A phenylalanine on an arginine-bearing helix is the landmark of this site on the target, a CBS domain-containing protein. Nearby loops add a proline, a leucine and several charged side chains.

Target sequence: MSHREFGDQRIIRVRDVMMDAYAMVEGVMTVADAIVIAKQRQVKALIVNKRNADDEYGIVLMNDIAKQVLAQDRSPKRTNIYEIMTKPALSVNASMDVRYCARLFERFGISRAPVIEDGKVLGMVSYNNIVLNGMLHD

Starting minibinder, 73 residues: MGLGELPEDDREPAAALANWLKRYAKLRGVSTPDELARIMKRKFTPDQYRFFLAVLKRSRLLKRYFREVAAAQ

Predicted complex (target, then binder):
């Protein structure tokens, strides 16, 4: 009889903890307009839409705006999202084990990523999601 | 062969990085592994760059991609 017969380890996957609420912006949007959206949606990251089917999603974190716009004395009204985004966005699969997702985050110094499957954004996952939704479960 | 040669804990992170690197190289028109390595050396910390090099060495996805790019030239 296996040690795990009564408490089989269940893999907690990104889809089990992720948030399906996210904000999408266009690369040609100004940083000023994107900040308004981020405030209204209460998000810490903006996914930047693909321009066409062969393009890639981008991402802008709120701290990237602080670092690349405010810290550089740039005007939010005269800076476009495409100038400061990371593209392609580093993404994770919905099926990824959250332990490995957390290790990916640690290794690359990020705290959140888009969840993308078959070219479609399913949501966002963060350390907060993993801790709050994935660690103390039945 | 491939990413399976890495410690188990690194395999899914390595696959995610390899996919990202391929998409990056395609998007930016990076033609060779050496060119990619010069770019990533500036972007990554020393520890990240070491992991990147391990992935670049082992990834069948990246080897195939750059072989295809070279053949198209």
């Amino acid at each position: 009889m296996s040690h795990r017969e009564f408490g089989d380890q269940r893999i907690i996957r990104v889809r089990d903890v992720m948030m399906d609420a996210y904000a999408m912006v266009e690369g040609v949007m100004t940083v000023a307009d994107a900040i308004v959206i981020a405030k209204q949606r209460q998000v810490k990251a903006l996914i930047v839409n693909k321009r066409n089917a062969d393009d890639e999603y981008g991402i802008v974190l709120m701290n990237d705006i602080a670092k690349q716009v405010l810290a550089q004395d740039r005007s939010p009204k005269r800076t476009n999202i495409y100038e400061i985004m990371t593209k392609p966005a580093l993404s994770v699969n919905a099926s990824m084990d959250v332990r490995y997702c957390a290790r990916l985050f640690e290794r690359f110094g990020i705290s959140r990523a888009p969840v993308i499957e078959d070219g479609k954004v399913l949501g966002m996952v963060s350390y907060n999601n993993i801790v709050l939704n994935g660690m103390l479960h039945d | 062969m491939g990413l399976g040669e890495l410690p188990e804990d690194d395999r899914e992170p390595a696959a995610a990085l390899a996919n990202w690197l391929k998409r990056y190289a395609k998007l930016r028109g990076v033609s060779t592994p050496d060119e990619l390595a010069r770019i990533m050396k500036r972007k990554f910390t020393p520890d990240q760059y070491r992991f990147f090099l391990a992935v670049l060495k082992r990834s069948r996805l990246l080897k195939r991609y750059f072989r295809e790019v070279a053949a198209a030239q």

All structures and binding outcomes here are predicted by computation, and none is measured in a laboratory.

The binder's first helix initially spans the site. Its Asp9 and Asp10 pair with target Arg103 and Arg107, Leu17 meets target Phe108, and Trp20, Arg23 and Tyr24 gather around target Pro88. Its third helix brings Gln48 and Phe51 against target Arg107 and Phe108. Each design is made from and compared with the incumbent, the best design so far.

## Design 1: position 17

With asparagine in place of Leu17, the binder's predicted grip on the target loosens sharply. Asn17 still lies against target Phe108, but binder Gln48 loses its contacts with target Arg107 and Phe108. Burying a polar amide beside an aromatic ring probably costs hydration and returns little.

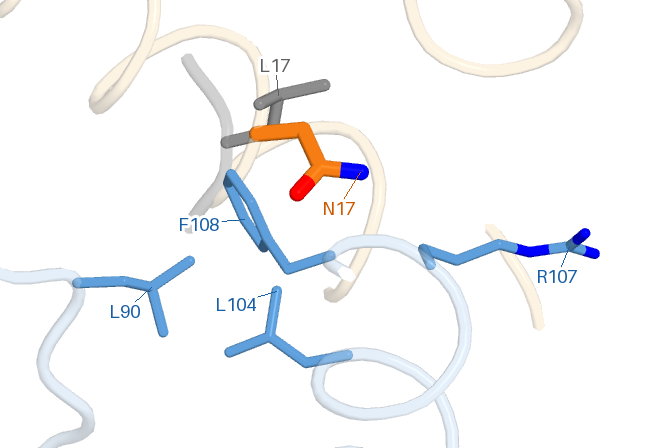
Asparagine (orange) in place of binder Leu17 (gray), with target Leu90, Leu104, Arg107 and Phe108 (blue). Only one of the repeated predictions is pictured each time, with dashes for its possible hydrogen bonds; only those that persist from model to model count as bonds in the text.

## Design 2: position 20

The variant with glutamate in place of Trp20 is predicted to bind far less strongly than the incumbent. Tryptophan covers target Pro88 and Leu90 and hydrogen-bonds to the Pro88 backbone. Glutamate offers neither a broad ring nor that donor, a plausible cause, although the variant cannot be placed reliably.

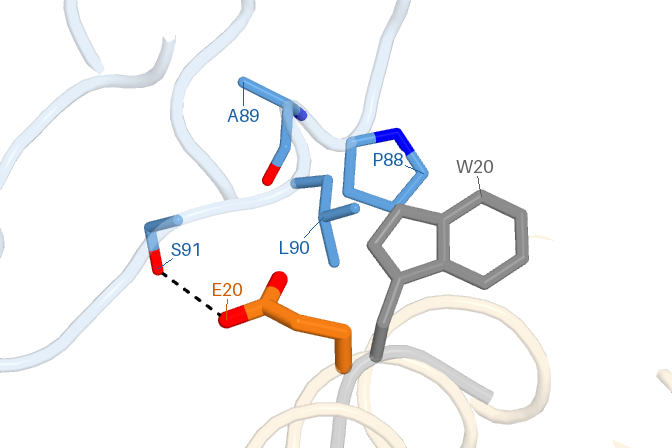
Glutamate in place of binder Trp20, with target Pro88, Ala89, Leu90 and Ser91.

## Design 3: position 20

The binder with isoleucine in place of Trp20 greatly underperforms the incumbent in the predictions. Isoleucine reaches target Leu90 but gives up both the packing and the hydrogen bond at Pro88. Hydrophobic character alone appears insufficient for this loop.

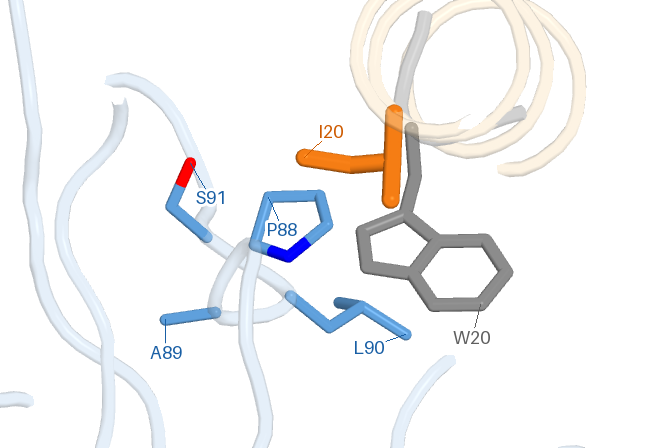
Isoleucine in place of binder Trp20, with target Pro88 and Leu90.

## Design 4: position 48

According to the model, leucine in place of Gln48 likely has little effect on binding. A hydrogen bond to the target Arg107 backbone gives way to packing against that residue. Target Phe108 stays in contact with the new side chain but loses binder Phe44. The exchange seems roughly even, and the starting design remains the incumbent.

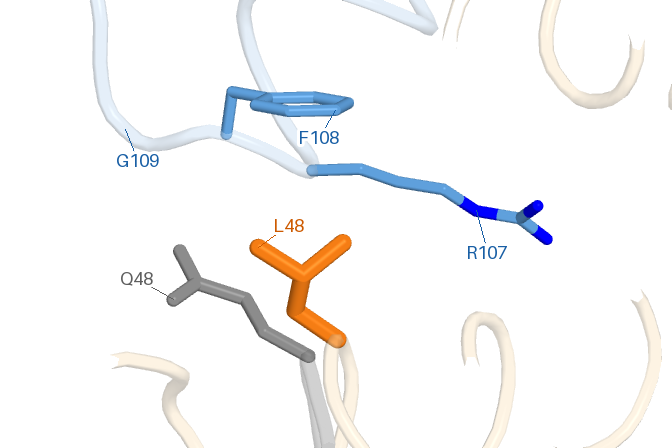
Leucine in place of binder Gln48, with target Arg107, Phe108 and Gly109.

## Design 5: positions 12 and 51

Bearing alanine in place of Glu12 and arginine in place of Phe51, the binder is expected to engage the target less tightly than the incumbent does. Position 12 trades packing against target Tyr100 for a hydrogen bond from its own backbone. Position 51 leaves target Arg107 and Phe108 for a salt bridge and hydrogen bond with Glu106, and the binder shifts. The new polar contacts apparently fail to repay the lost packing, though neither mutation can be blamed alone.

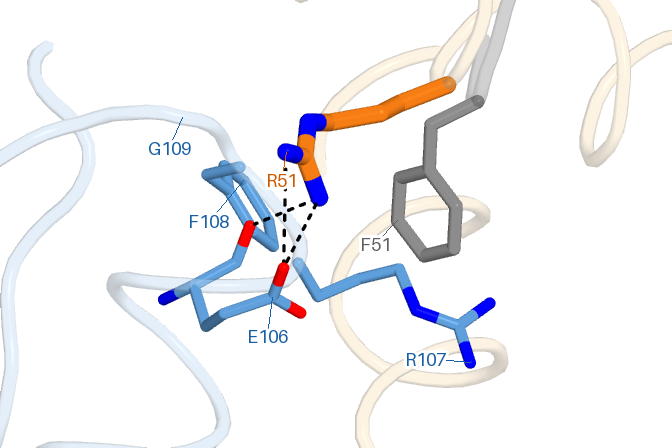
Arginine in place of binder Phe51, with target Glu106, Arg107 and Phe108 and the old binder overlaid on the new pose.

## Design 6: positions 9 and 17

Proline in place of Asp9 and valine in place of Leu17 together strengthen predicted binding. Pro9 rests against target Arg103 without the former salt bridge, while Val17 only grazes target Leu104 and Phe108. Binder Pro13 now meets Arg103, and binder Trp20 and Phe52 reach Phe108, although Gln48 loses its contacts. Closer packing by these neighbours may explain the gain, which belongs to the pair. Both mutations carry forward.

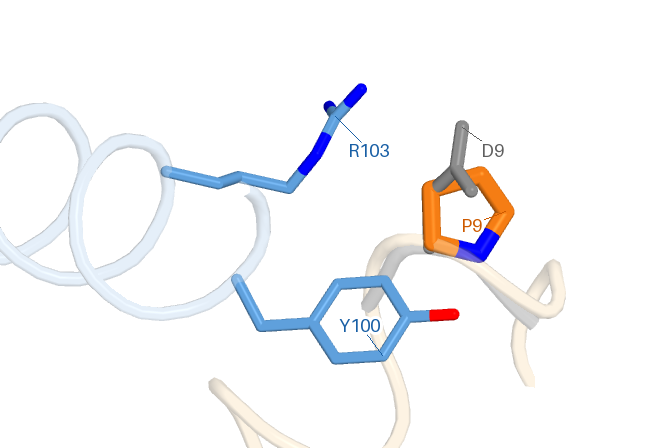
Proline in place of binder Asp9, with target Tyr100 and Arg103.

## Design 7: positions 24 and 51

With glutamate in place of Tyr24 and tyrosine in place of Phe51, the modelled grip loosens greatly. The positions keep their respective target partners, Pro88 and Arg107, but binder Pro9 and Pro13 leave target Arg103, and Ala16 leaves target Leu104. A carboxylate may suit the nonpolar proline ring poorly, but its effect cannot be separated from that of Tyr51.

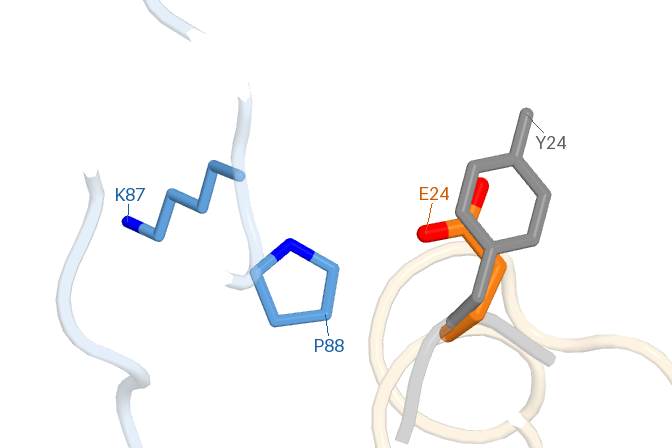
Glutamate in place of binder Tyr24, with target Lys87 and Pro88.

## Design 8: position 10

The variant with serine in place of Asp10 is computed to bind less strongly than the incumbent. There, aspartate forms salt bridges with both target Arg103 and Arg107. Short, neutral serine finds no lasting partner, suggesting that the negative charge matters.

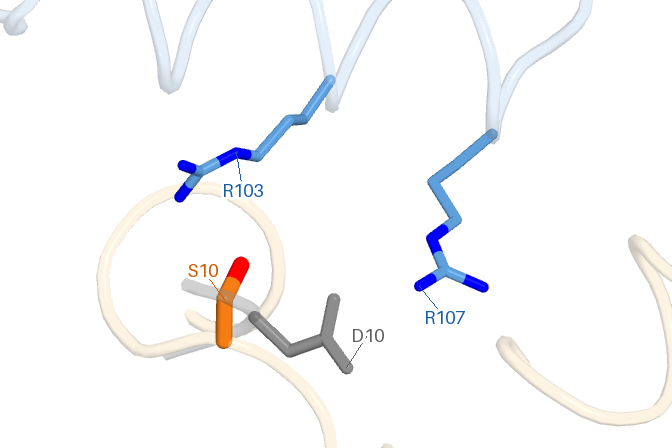
Serine in place of binder Asp10, with target Arg103 and Arg107.

## Design 9: position 51

The binder with valine in place of Phe51 is predicted to underperform the incumbent. The phenyl ring lies against target Arg107, which valine scarcely reaches. Binder Pro9 and Asp10 also lose target Arg103, and binder Phe44 loses target Phe108. A small side chain probably leaves this edge poorly supported.

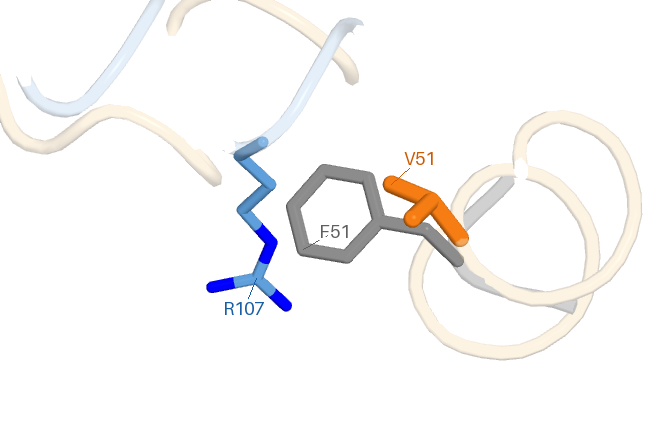
Valine in place of binder Phe51, with target Arg107 and the old binder overlaid on the new pose.

## Design 10: positions 24 and 44

From what the model says, phenylalanine in place of Tyr24 and leucine in place of Phe44 likely leave binding about the same. Phe24 still covers target Pro88, so the hydroxyl looks dispensable. Leu44 only brushes target Phe108, which also loses binder Phe52 but gains Val17 and Gln48, perhaps in compensation. Neither mutation is kept.

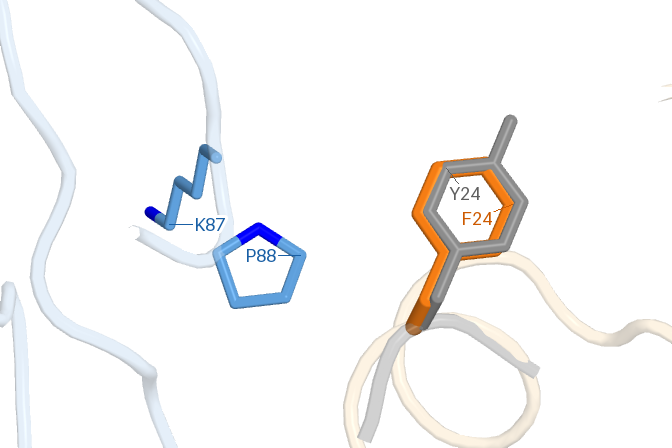
Phenylalanine in place of binder Tyr24, with target Lys87 and Pro88.

## Design 11: position 12

The binder bearing glutamine in place of Glu12 is predicted to engage the target more tightly than the incumbent does. Glutamate touches target Met96 and Tyr100, and glutamine only Tyr100, so the contacts do not explain the gain. Removing a negative charge near target Asp97 may ease repulsion. Gln12 carries forward.

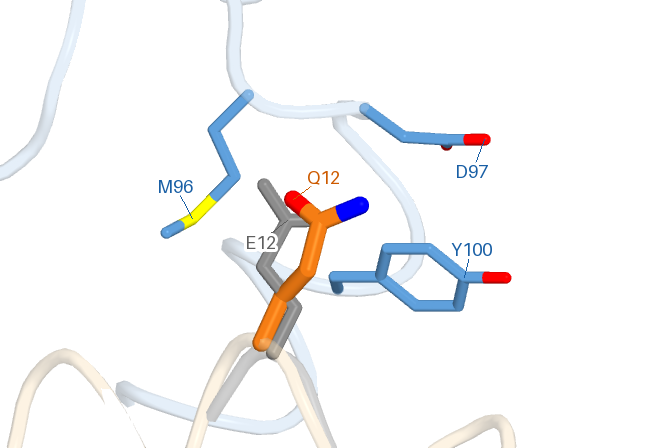
Glutamine in place of binder Glu12, with target Met96, Asp97 and Tyr100.

## Design 12: position 52

Tryptophan in place of Phe52 weakens computed binding. Either ring sits against target Phe108, and no other contact changes to account for the loss. The larger indole may simply be harder to accommodate.

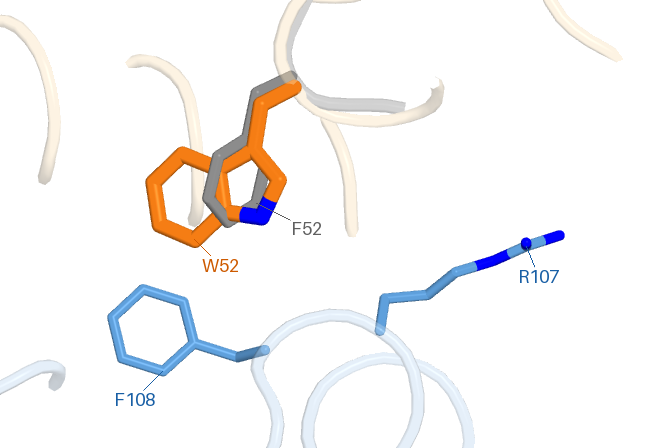
Tryptophan in place of binder Phe52, with target Arg107 and Phe108.

## Design 13: position 10

With tyrosine in place of Asp10, the predicted grip becomes much looser. The salt bridges to target Arg103 and Arg107 vanish, and tyrosine settles on no partner. Binder Pro9 and Pro13 also leave Arg103, and binder Glu8 loses a hydrogen bond to target Tyr100. As with serine, the missing charge is the likely problem, here perhaps compounded by bulk.

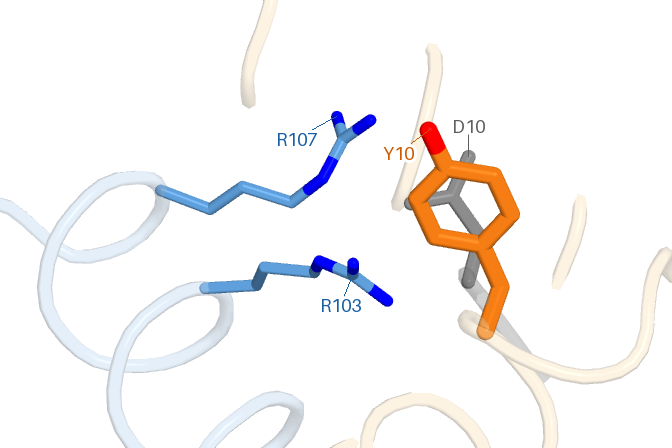
Tyrosine in place of binder Asp10, with target Arg103 and Arg107.

## Design 14: position 31

The variant with lysine in place of Ser31 is expected to bind about as strongly as the incumbent. Neither side chain keeps contact with the target from this binder loop, so the added charge seems to have nothing to act on. Serine stays.

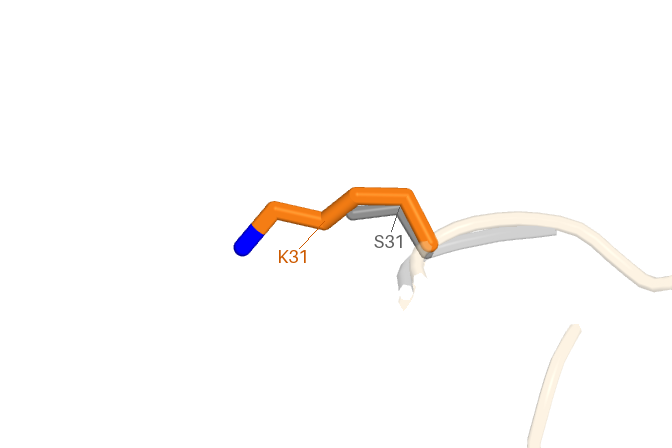
Lysine in place of binder Ser31, with no target residue near enough to show.

## Design 15: positions 10 and 28

The binder with tyrosine in place of Asp10 and aspartate in place of Arg28 falls far short of the incumbent in predicted binding. Asp10 normally pairs with target Arg103 and Arg107, and Arg28 hydrogen-bonds to the target Lys87 backbone. The variant's placement is too uncertain to assign new contacts. Tyr10 is already very damaging alone, so the cost of Asp28 is unknown.

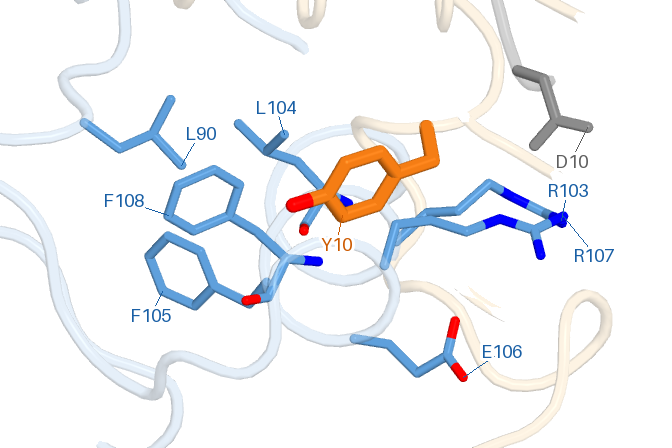
Tyrosine in place of binder Asp10, overlaid on the earlier design's pose, with target Arg103, Leu104, Arg107 and Phe108.

## Design 16: position 31

By the model's account, aspartate in place of Ser31 likely has no appreciable effect on binding. Like serine and lysine, it makes no persistent target contact. The position appears indifferent to charge, and the incumbent stands.

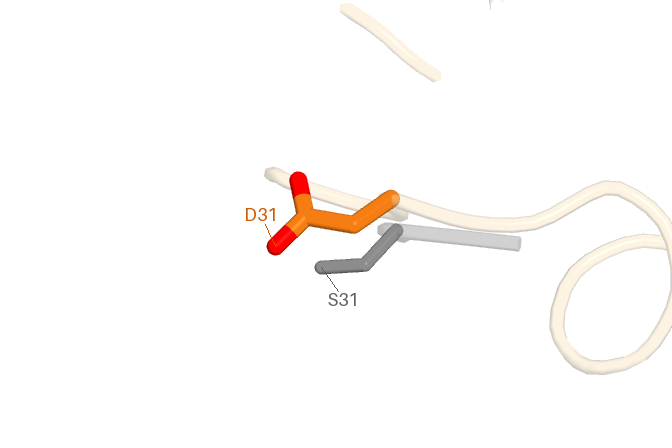
Aspartate in place of binder Ser31, with no target residue close enough to appear.

## Design 17: position 23

Bearing asparagine in place of Arg23, the binder is modelled to engage the target more tightly than the incumbent does. A hydrogen bond replaces the salt bridge to target Glu56, while packing against Glu56 and Pro88 persists. Farther away, binder Gln12 moves from target Tyr100 to Ser95 and Met96, binder Pro9 picks up Tyr100, and Asp10 loses target Arg103. The compact amide may let the whole helix seat better. Asn23 carries forward.

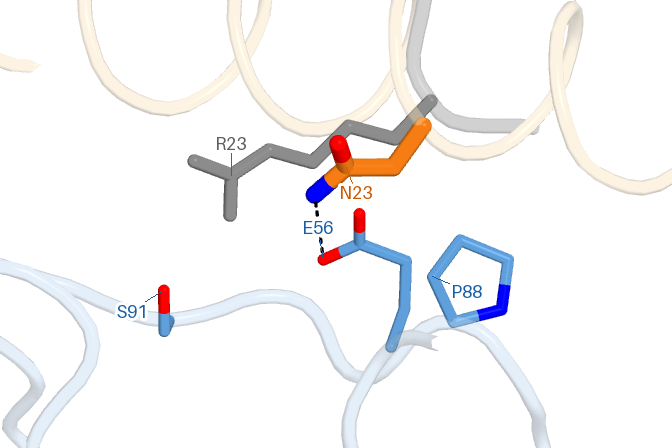
Asparagine in place of binder Arg23, with target Glu56, Pro88 and Ser91.

## Design 18: positions 12 and 22

Arginine in place of Gln12 and tyrosine in place of Lys22 greatly weaken predicted binding. Glutamine hydrogen-bonds to the backbone of target Ser95 and Asp97 and touches Met96. Arginine instead lies against target Tyr100, and binder Pro9 loses both Tyr100 and Arg103. Position 22 has no stable target contact either way, which points toward Arg12 without isolating it.

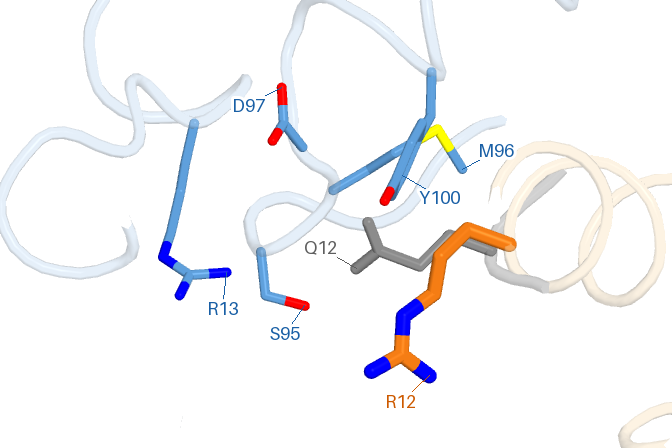
Arginine in place of binder Gln12, with target Ser95, Met96, Asp97 and Tyr100.

## What this target wants

Design 17 ranks best overall, far above the start, and its interface is predicted with confidence. It carries Pro9, Gln12, Val17 and Asn23.

Final sequence: MGLGELPEPDRQPAAAVANWLKNYAKLRGVSTPDELARIMKRKFTPDQYRFFLAVLKRSRLLKRYFREVAAAQ

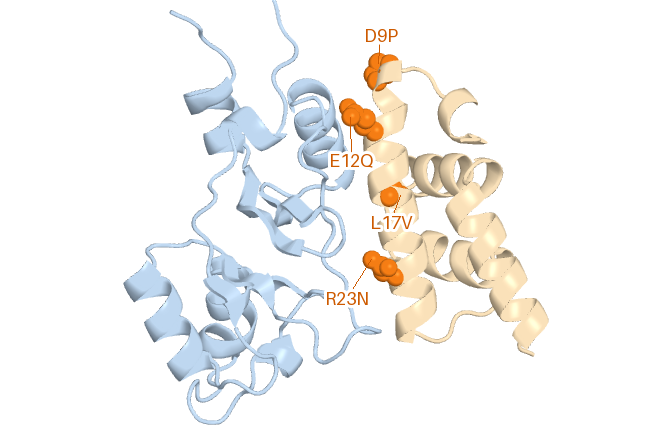
The final complex, with the target pale blue, the binder pale orange and side chains that differ from the start as orange spheres.

The predictions favor two binder anchors: tryptophan at 20, covering target Pro88 and Leu90 and donating a hydrogen bond to the loop's backbone, and aspartate at 10, facing target Arg107 and nearby Arg103. Around target Phe108 they favor a nonpolar residue at binder position 17 and phenylalanines at 51 and 52. An aromatic ring at 24 appears to suit target Pro88, and proline at 9 is favored when paired with valine at 17. Near the acidic target residues Asp97 and Glu56, neutral amides at binder positions 12 and 23 rank above the original charged residues, even at the price of a salt bridge.

The predictions argue against replacing binder Trp20, removing the charge at 10, making 17 polar, shrinking 51 or enlarging 52. Glutamate at 24 and arginine at 12 or 51 are also suspect, though seen only alongside other mutations. Binder position 48 tolerates leucine and position 31 tolerates either charge, with no predicted gain.